# Fitting a minibinder to the mixed surface of a RES domain protein

A surface that interleaves oily and charged side chains poses a double problem. A partner must cover the nonpolar patches to release their water, yet any charge it buries along the way needs a compensating interaction. The target here, a RES domain-containing protein from Bacteroidota, presented such a surface, with aromatic and aliphatic groups among arginines, lysines and carboxylates, many of them on loops.

Target sequence: MHIYRIAQESFAMDLSGKGAWMNGGRWNSEGRFSLYASASRALALLEILAHAPAKMLTVKPYILLTLEVADTVQTEQIFPEMLPADWEVSESAQTTAQLGDRFLKRGEALLLMVPSVIMPEERNYVLNPLHADMKKVKIVHQRRVVFDKRLF

Starting design, a helical minibinder of 65 residues: DAYRAVRRAMRRGDFEAAVEIMADHLSPDQSSELQLEILQELIENPEARRAMKEQYYDEDFFDNF

Predicted structure:
């Protein structure tokens, strides 16, 4: 299967999850290694437009990665009905981070499929970089992202 | 034993090596506390933090979907 990640060029090839480990994320607390990806290129673009400052997107180069993941890897899923009604609010990030942290700490599955805040019918993925199957994840394509100025 | 190797790497300020040794030898469950320990030591060591590719320098950079 293919999943997609847009990242700043200086860090794009680093699949260790150090960024999320240092800073935390919606689905991980600070101190947990994790790597975020989207089910489609369009969703990956939408996610970075929503989260990265527009100033940063215009002055730094970004890379779109295509990650190939073996179909045999284990995947866990969080369904929207498992979440409190206000899970999308940043003040509720502790609830989603706790769920992600449990997935990361158990280490049974490589992938956690999560709902997208921006497009709730679509899915993002959290990868566990410390899972034994992380070596089955390959970068199979990469290119620079051109942010059309109409997107700002 | 892997824990000792990780802690030796941290003592010499080589946090990249500490993470690599941990990832190569310990499962996520076994390394759960060590992951936090490495980060805490890194935060308290400005020289090591600068050596680790300035991820703290760009602290608004988020992998947070």
């Amino acid at each position: 299967m293919h999943i997609y990640r847009i990242a700043q060029e200086s860090f794009a090839m680093d699949l260790s999850g150090k960024g999320a480990w240092m800073n935390g994320g919606r689905w991980n607390s600070e101190g947990r290694f994790s790597l975020y990806a989207s089910a489609s290129r369009a969703l990956a673009l939408l996610e970075i437009l929503a989260h990265a400052p527009a100033k940063m997107l215009t002055v730094k180069p970004y890379i779109l990665l295509t990650l190939e993941v073996a179909d045999t890897v284990q995947t866990e899923q969080i369904f929207p009905e498992m979440l409190p009604a206000d899970w999308e609010v940043s003040e509720s990030a502790q609830t989603t981070a706790q769920l992600g942290d449990r997935f990361l700490k158990r280490g049974e599955a490589l992938l956690l499929m999560v709902p997208s805040v921006i497009m709730p019918e679509e899915r993002n993925y959290v990868l566990n970089p410390l899972h034994a199957d992380m070596k089955k994840v390959k970068i199979v394509h990469q290119r620079r992202v051109v942010f059309d100025k109409r997107l700002f | 034993d892997a824990y000792r190797a990780v802690r030796r790497a941290m003592r010499r300020g080589d946090f990249e090596a500490a993470v690599e040794i941990m990832a190569d030898h310990l499962s996520p469950d076994q390394s759960s506390e060590l992951q936090l320990e490495i980060l805490q030591e890194l935060i308290e060591n400005p020289e090591a933090r600068r050596a680790m590719k300035e991820q703290y320098y760009d602290e608004d950079f988020f992998d947070n979907f």

All structures were computed, and the effect of each substitution was inferred from the predicted interface rather than measured. Each variant was made from, and compared with, the baseline, meaning the best design up to that point.

## The fourth helix and the start of the third

Q55Y was a probable impairment of binding, and a large one. Q55, in the binder's fourth helix, had rested against the target's F11, but with tyrosine there the complex could not be modelled reliably. A second aromatic ring might seem a natural partner for F11, yet it may have been too bulky to replace a flexible amide.

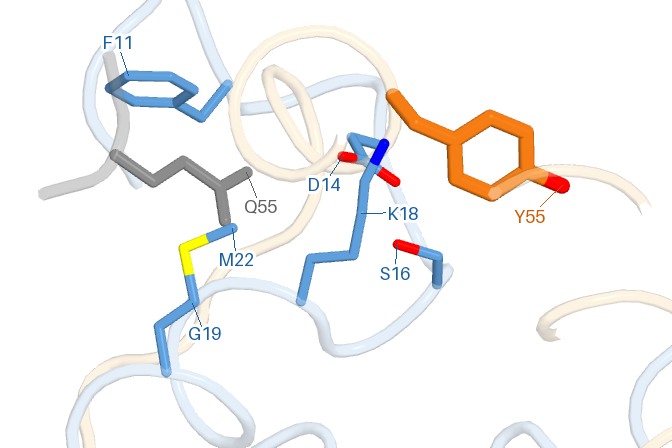
Q55Y laid onto the baseline's pose, with the old side chain gray, the new one orange, and target residues including F11, K18 and M22 blue. Each close-up shows one of several predicted models, with close polar atoms joined by dashes; the discussion ignores those that don't recur across predictions.

P28N was predicted to hurt binding severely. The proline, early in the binder's third helix, had lain against target G107 and L130, and the variant had no dependable placement. Asparagine offers neither proline's nonpolar ring nor its backbone restraint, and either loss could have mattered.

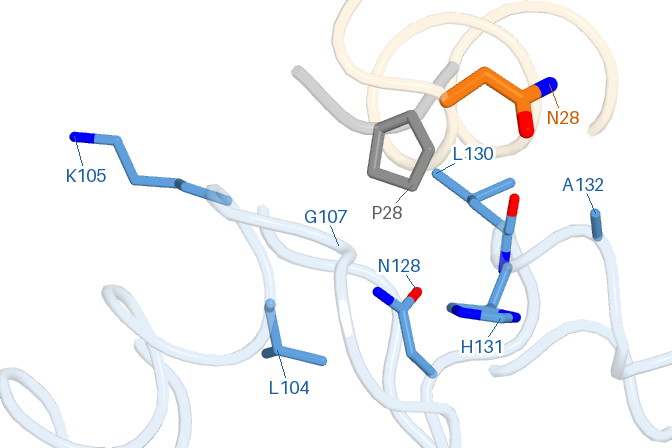
P28N laid onto the baseline's pose, near target G107, N128 and L130.

With Q55I, the binder was expected to hold the target far more loosely. No trustworthy arrangement emerged to show whether the contact with target F11 survived. Isoleucine is smaller than tyrosine, so the loss of glutamine's polarity or flexibility was a likelier common cause than size alone.

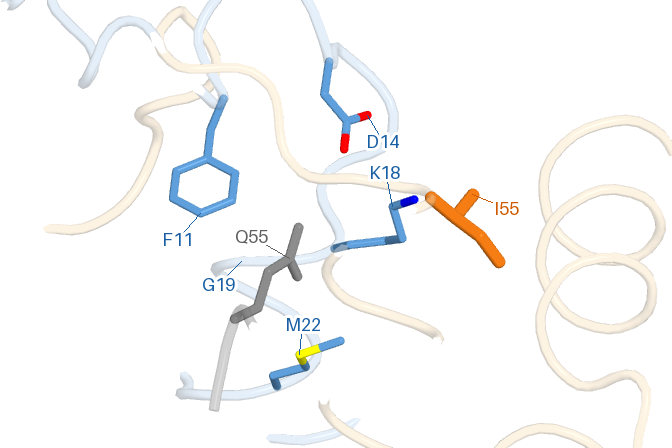
Q55I laid onto the baseline's pose, beside target F11, G19 and M22.

Predicted affinity worsened sharply with Y56E. The tyrosine, also in the fourth helix, had covered the target's M22, whereas the glutamate variant's position was uncertain. Methionine sits well against an aromatic face, and a strongly hydrated carboxylate was presumably a poor substitute.

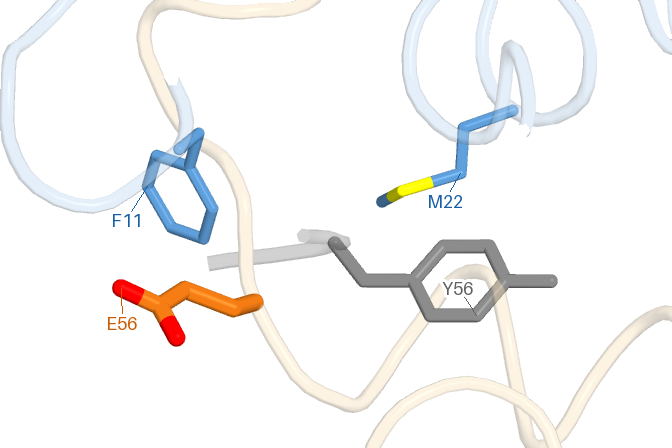
Y56E with target F11 and M22.

Swapped into the baseline, P28L greatly impaired modelled binding. Leucine could in principle have supplied nonpolar contact with target G107 and L130, but no credible complex resulted. Hydrophobicity alone therefore seemed insufficient, pointing to proline's compact shape or rigidity. The starting design remained the baseline.

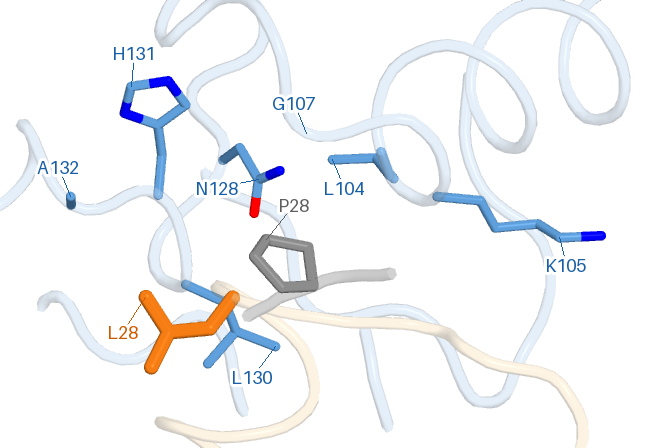
P28L laid onto the baseline's pose, near target K105, G107 and L130.

## The C-terminal tail and the helix leading into it

Applied to this binder, F65Y was predicted to be roughly neutral. The terminal phenylalanine had nestled among target Y36, A37, E47 and N124, with a backbone hydrogen bond to target R26. Of these, tyrosine kept only the Y36 contact, while binder D58 gained a salt bridge to target K60. The gain may have offset the losses, and F65 was retained.

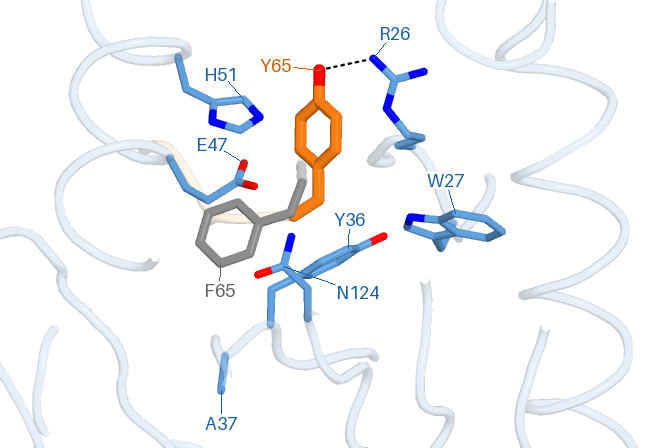
F65Y among target R26, Y36, A37, E47 and N124.

E59K amounted to a probable, severe impairment. This tail glutamate had only grazed target N23, so its contacts did not explain why the variant could no longer be placed with confidence. Charge acts over a distance, however, and the reversal may have been unfavorable near the target's lysines.

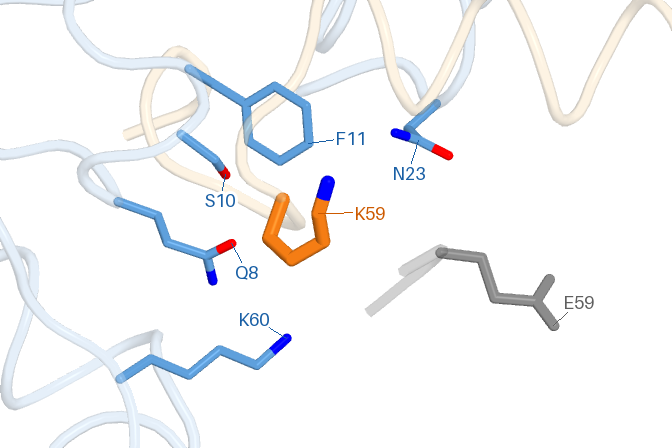
E59K laid onto the baseline's pose, with target F11, N23 and K60.

Q55F, back in the fourth helix, badly hurt computed binding. Glutamine's contact with target F11 again gave way to an ill-defined complex. Tyrosine, isoleucine and phenylalanine had all fared alike, suggesting that this position suited a flexible polar side chain despite its aromatic neighbor.

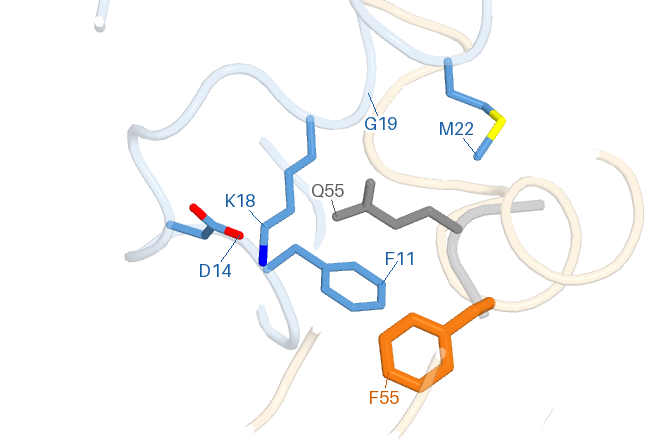
Q55F with target F11, D14, K18 and M22.

## Polar contacts across the interface

The E16W variant was predicted to bind much more loosely. E16, in the binder's second helix, had formed a salt bridge with target K18. Tryptophan removed that charge and added a large ring, either of which could account for the lack of a settled binding mode.

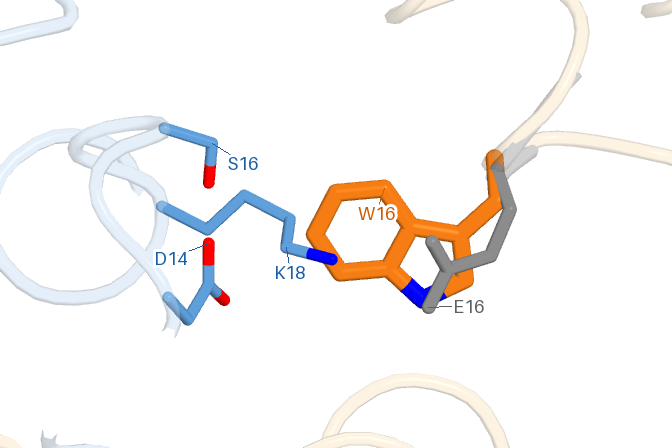
E16W laid onto the baseline's pose, beside target D14, S16 and K18.

Expected affinity fell steeply with Q35D, and the binder's placement became unreliable. Q35, in the third helix, had made a backbone hydrogen bond to target W21 and leaned on target F33 and L130. Aspartate has less reach and carries a full charge, probably a costly combination beside those nonpolar groups.

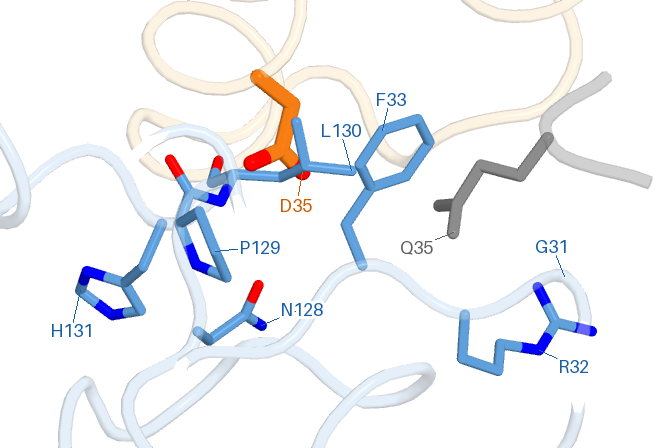
Q35D laid onto the baseline's pose, near target R32, F33 and L130.

Introduced into the baseline, N64D left predicted binding essentially unaltered. The tail asparagine's backbone hydrogen bond to target H51 was replaced by glancing contact with target G25, R26 and H51. That bond apparently contributed little, and the starting design stayed in place.

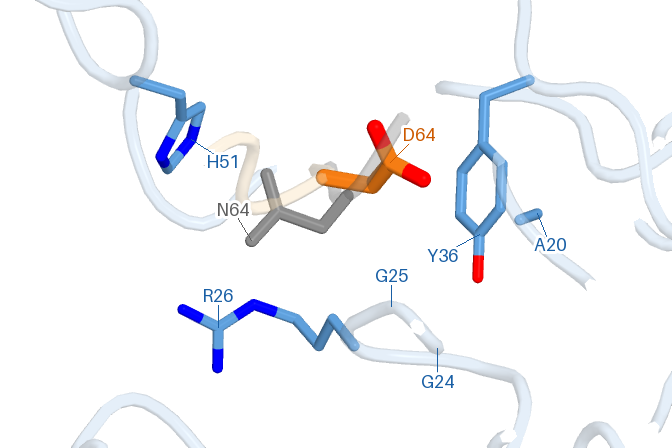
N64D with target G25, R26 and H51.

## The second and third helices

I38Q was predicted to be strongly detrimental. The third-helix isoleucine had pressed against target W21, whereas glutamine merely brushed target S16 and the binder shifted on the surface. An aliphatic side chain can cover an indole ring without burying polar atoms, so its loss plausibly weakened a contact that helped position the helix.

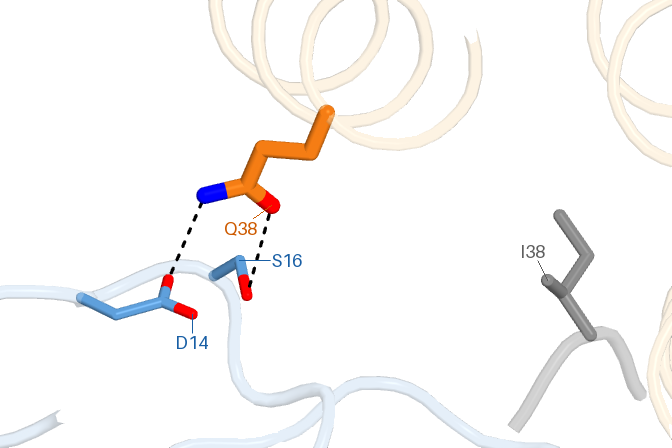
I38Q with the old binder laid onto the new pose, near target D14 and S16.

P28G was a probable impairment of large size. Glycine removed the ring that had met target G107 and L130, and no well-defined complex remained. With polar, larger nonpolar and minimal replacements all disfavored, proline's particular combination of shape and stiffness appeared to be what mattered.

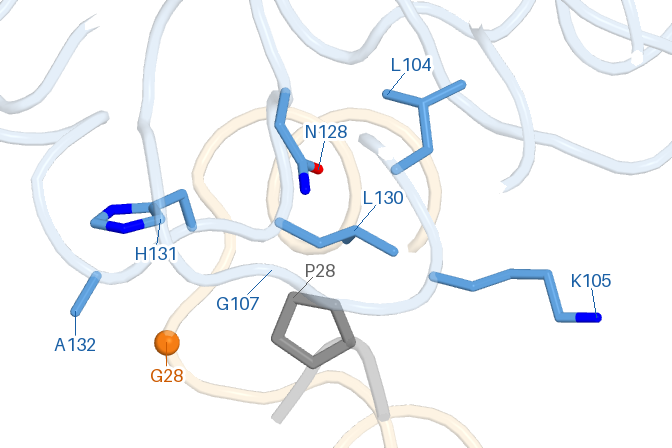
P28G laid onto the baseline's pose, with target G107, L130 and H131.

A23R plainly helped predicted binding. Alanine, in the second helix, had scarcely reached target L130. Arginine extended along target L130, H131, A132 and M134 and donated a hydrogen bond to the backbone of target P129. Its long hydrocarbon stem and polar tip seemed well matched to a patch offering both packing surface and a carbonyl.

Elsewhere, binder R49 gained a salt bridge with target E30, and binder K53 came to lie on target M22 and hydrogen-bond to target N23. Part of the benefit may thus have come from better seating overall. A23R was carried forward in the new baseline.

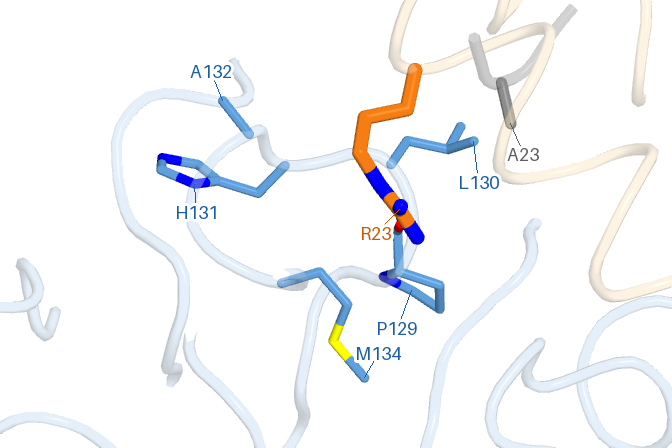
A23R with target P129, L130, H131, A132 and M134.

## Around target W21, M22 and F33

Computed affinity was maintained with K53N. The shorter asparagine lost the hydrogen bond to target N23 and only skimmed target M22. The bridge from binder R49 to target E30 and the packing of binder D58 against target Q8 also disappeared, while binder E16 gained a hydrogen bond to the backbone of target L15. The newly acquired fourth-helix contacts thus looked dispensable, but the substitution offered no advantage and was not kept.

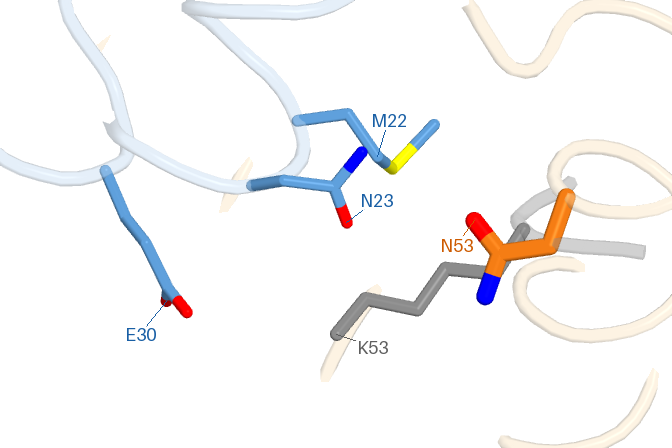
K53N beside target M22, N23 and E30.

Placed in the baseline, Q35F heavily impaired modelled binding. Here glutamine had made a backbone hydrogen bond to target W21, and had both touched target F33 and hydrogen-bonded to its backbone. Phenylalanine lay against target F33 and L130 without those bonds.

The binder's M22 also lost target F33, and its L36 lost target G31 and R32, although binder F62 gained contact with target M56. Together with Q35D, this suggested a need for a neutral side chain long enough to pack and able to hydrogen-bond to the target's main chain.

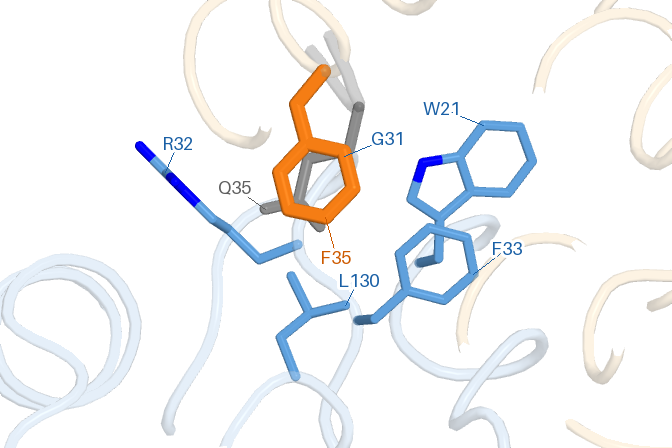
Q35F among target W21, G31, R32, F33 and L130.

## The middle of the tail

F62L was predicted to be neutral for binding. The binder's phenylalanine had made only marginal contact with target I48, whereas leucine settled against the target's A52, M56 and Y62. Binder D58 meanwhile stopped packing against target Q8. Closer local contact did not translate into an overall gain, and the substitution was left out.

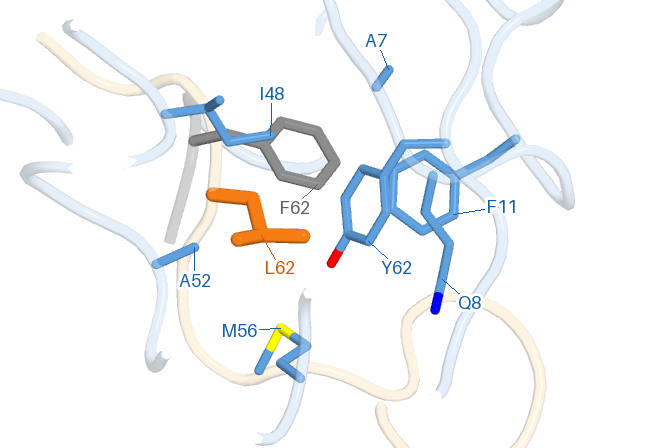
F62L with target I48, A52, M56 and Y62.

D58S was a probable wash. Aspartate had lain against target Q8 and K60, hydrogen-bonding to the former and forming a salt bridge with the latter. Serine was only in faint contact with these and target F11. Polar interactions on a flexible tail may barely repay the cost of ordering it and shedding water, which could explain the indifference. The baseline kept D58.

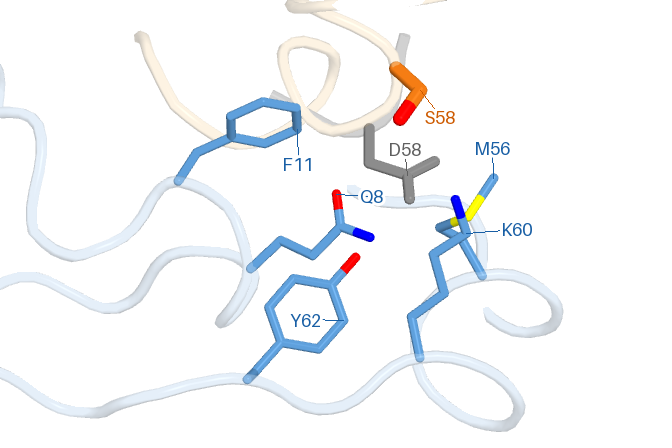
D58S near target Q8, F11 and K60.

## The target loop from E30 to R32

L36D was a probable improvement in binding. The third-helix leucine had rested on target G31 and R32, and aspartate instead formed a salt bridge with that arginine. Pairing with its charge apparently served better than covering it with hydrocarbon.

The surroundings adjusted too. Binder P28 gained packing against target G107, binder Q35 against target R32, and binder M52 against target W21. That tryptophan in turn lost its contacts with binder I38 and L39 and its backbone hydrogen bond with binder Q35, so the salt bridge need not have been the whole explanation. L36D was carried forward.

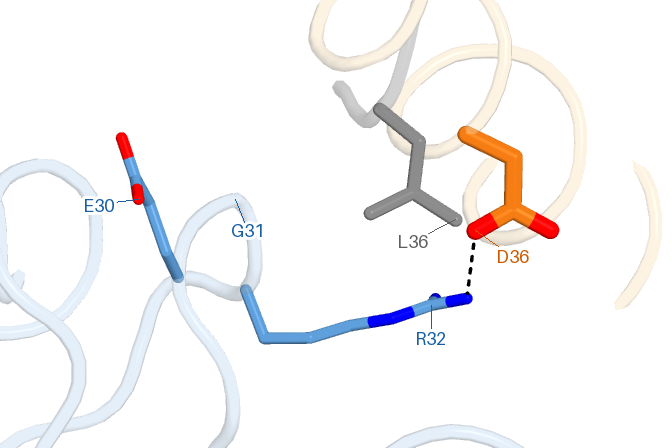
L36D with target E30, G31 and R32.

## The interface as a whole

The best design combined A23R and L36D. It was predicted to bind far better than the starting design, and its interface was modelled with confidence.

Final sequence: DAYRAVRRAMRRGDFEAAVEIMRDHLSPDQSSELQDEILQELIENPEARRAMKEQYYDEDFFDNF

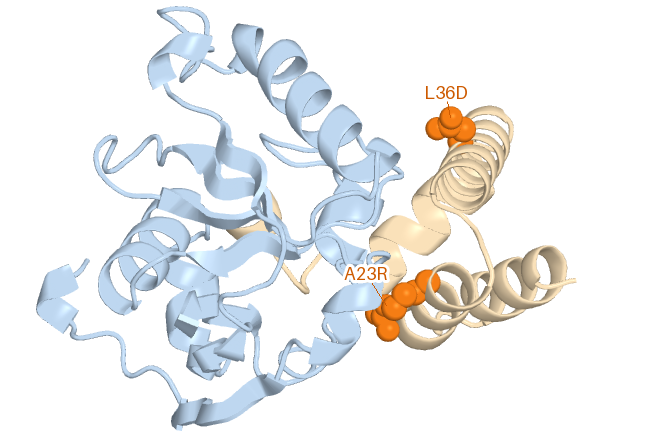
The whole final complex, with the target pale blue, the binder pale orange, and the side chains introduced by A23R and L36D as orange spheres.

The predictions favored a binder that matched this mixed surface group by group. At binder position 23 they preferred arginine to alanine, its long side chain following the target from L130 to K135 and reaching the backbone of P129. At position 36 they preferred a carboxylate to leucine, opposite target R32. They also favored keeping proline at 28 against target G107, glutamine at 35 for the backbone of target F33, a flexible polar glutamine at 55, and an aromatic ring at 56 over target M22.

The binder's E16, I38 and E59 were each much preferred to the replacement tried, though their modelled roles varied. In the final complex, E59 paired with target K18, E16 sat near the like charge of target D14, and I38 had left target W21, which was covered by binder M10, F15, L42 and M52. Positions 53, 58, 62, 64 and 65 each tolerated the substitution tested, without benefit.

The changes to avoid, according to the predictions, were replacing the proline at 28, placing large hydrophobic groups at 16, 35 or 55, introducing acids at 35 or 56, making 38 polar, and reversing the charge at 59.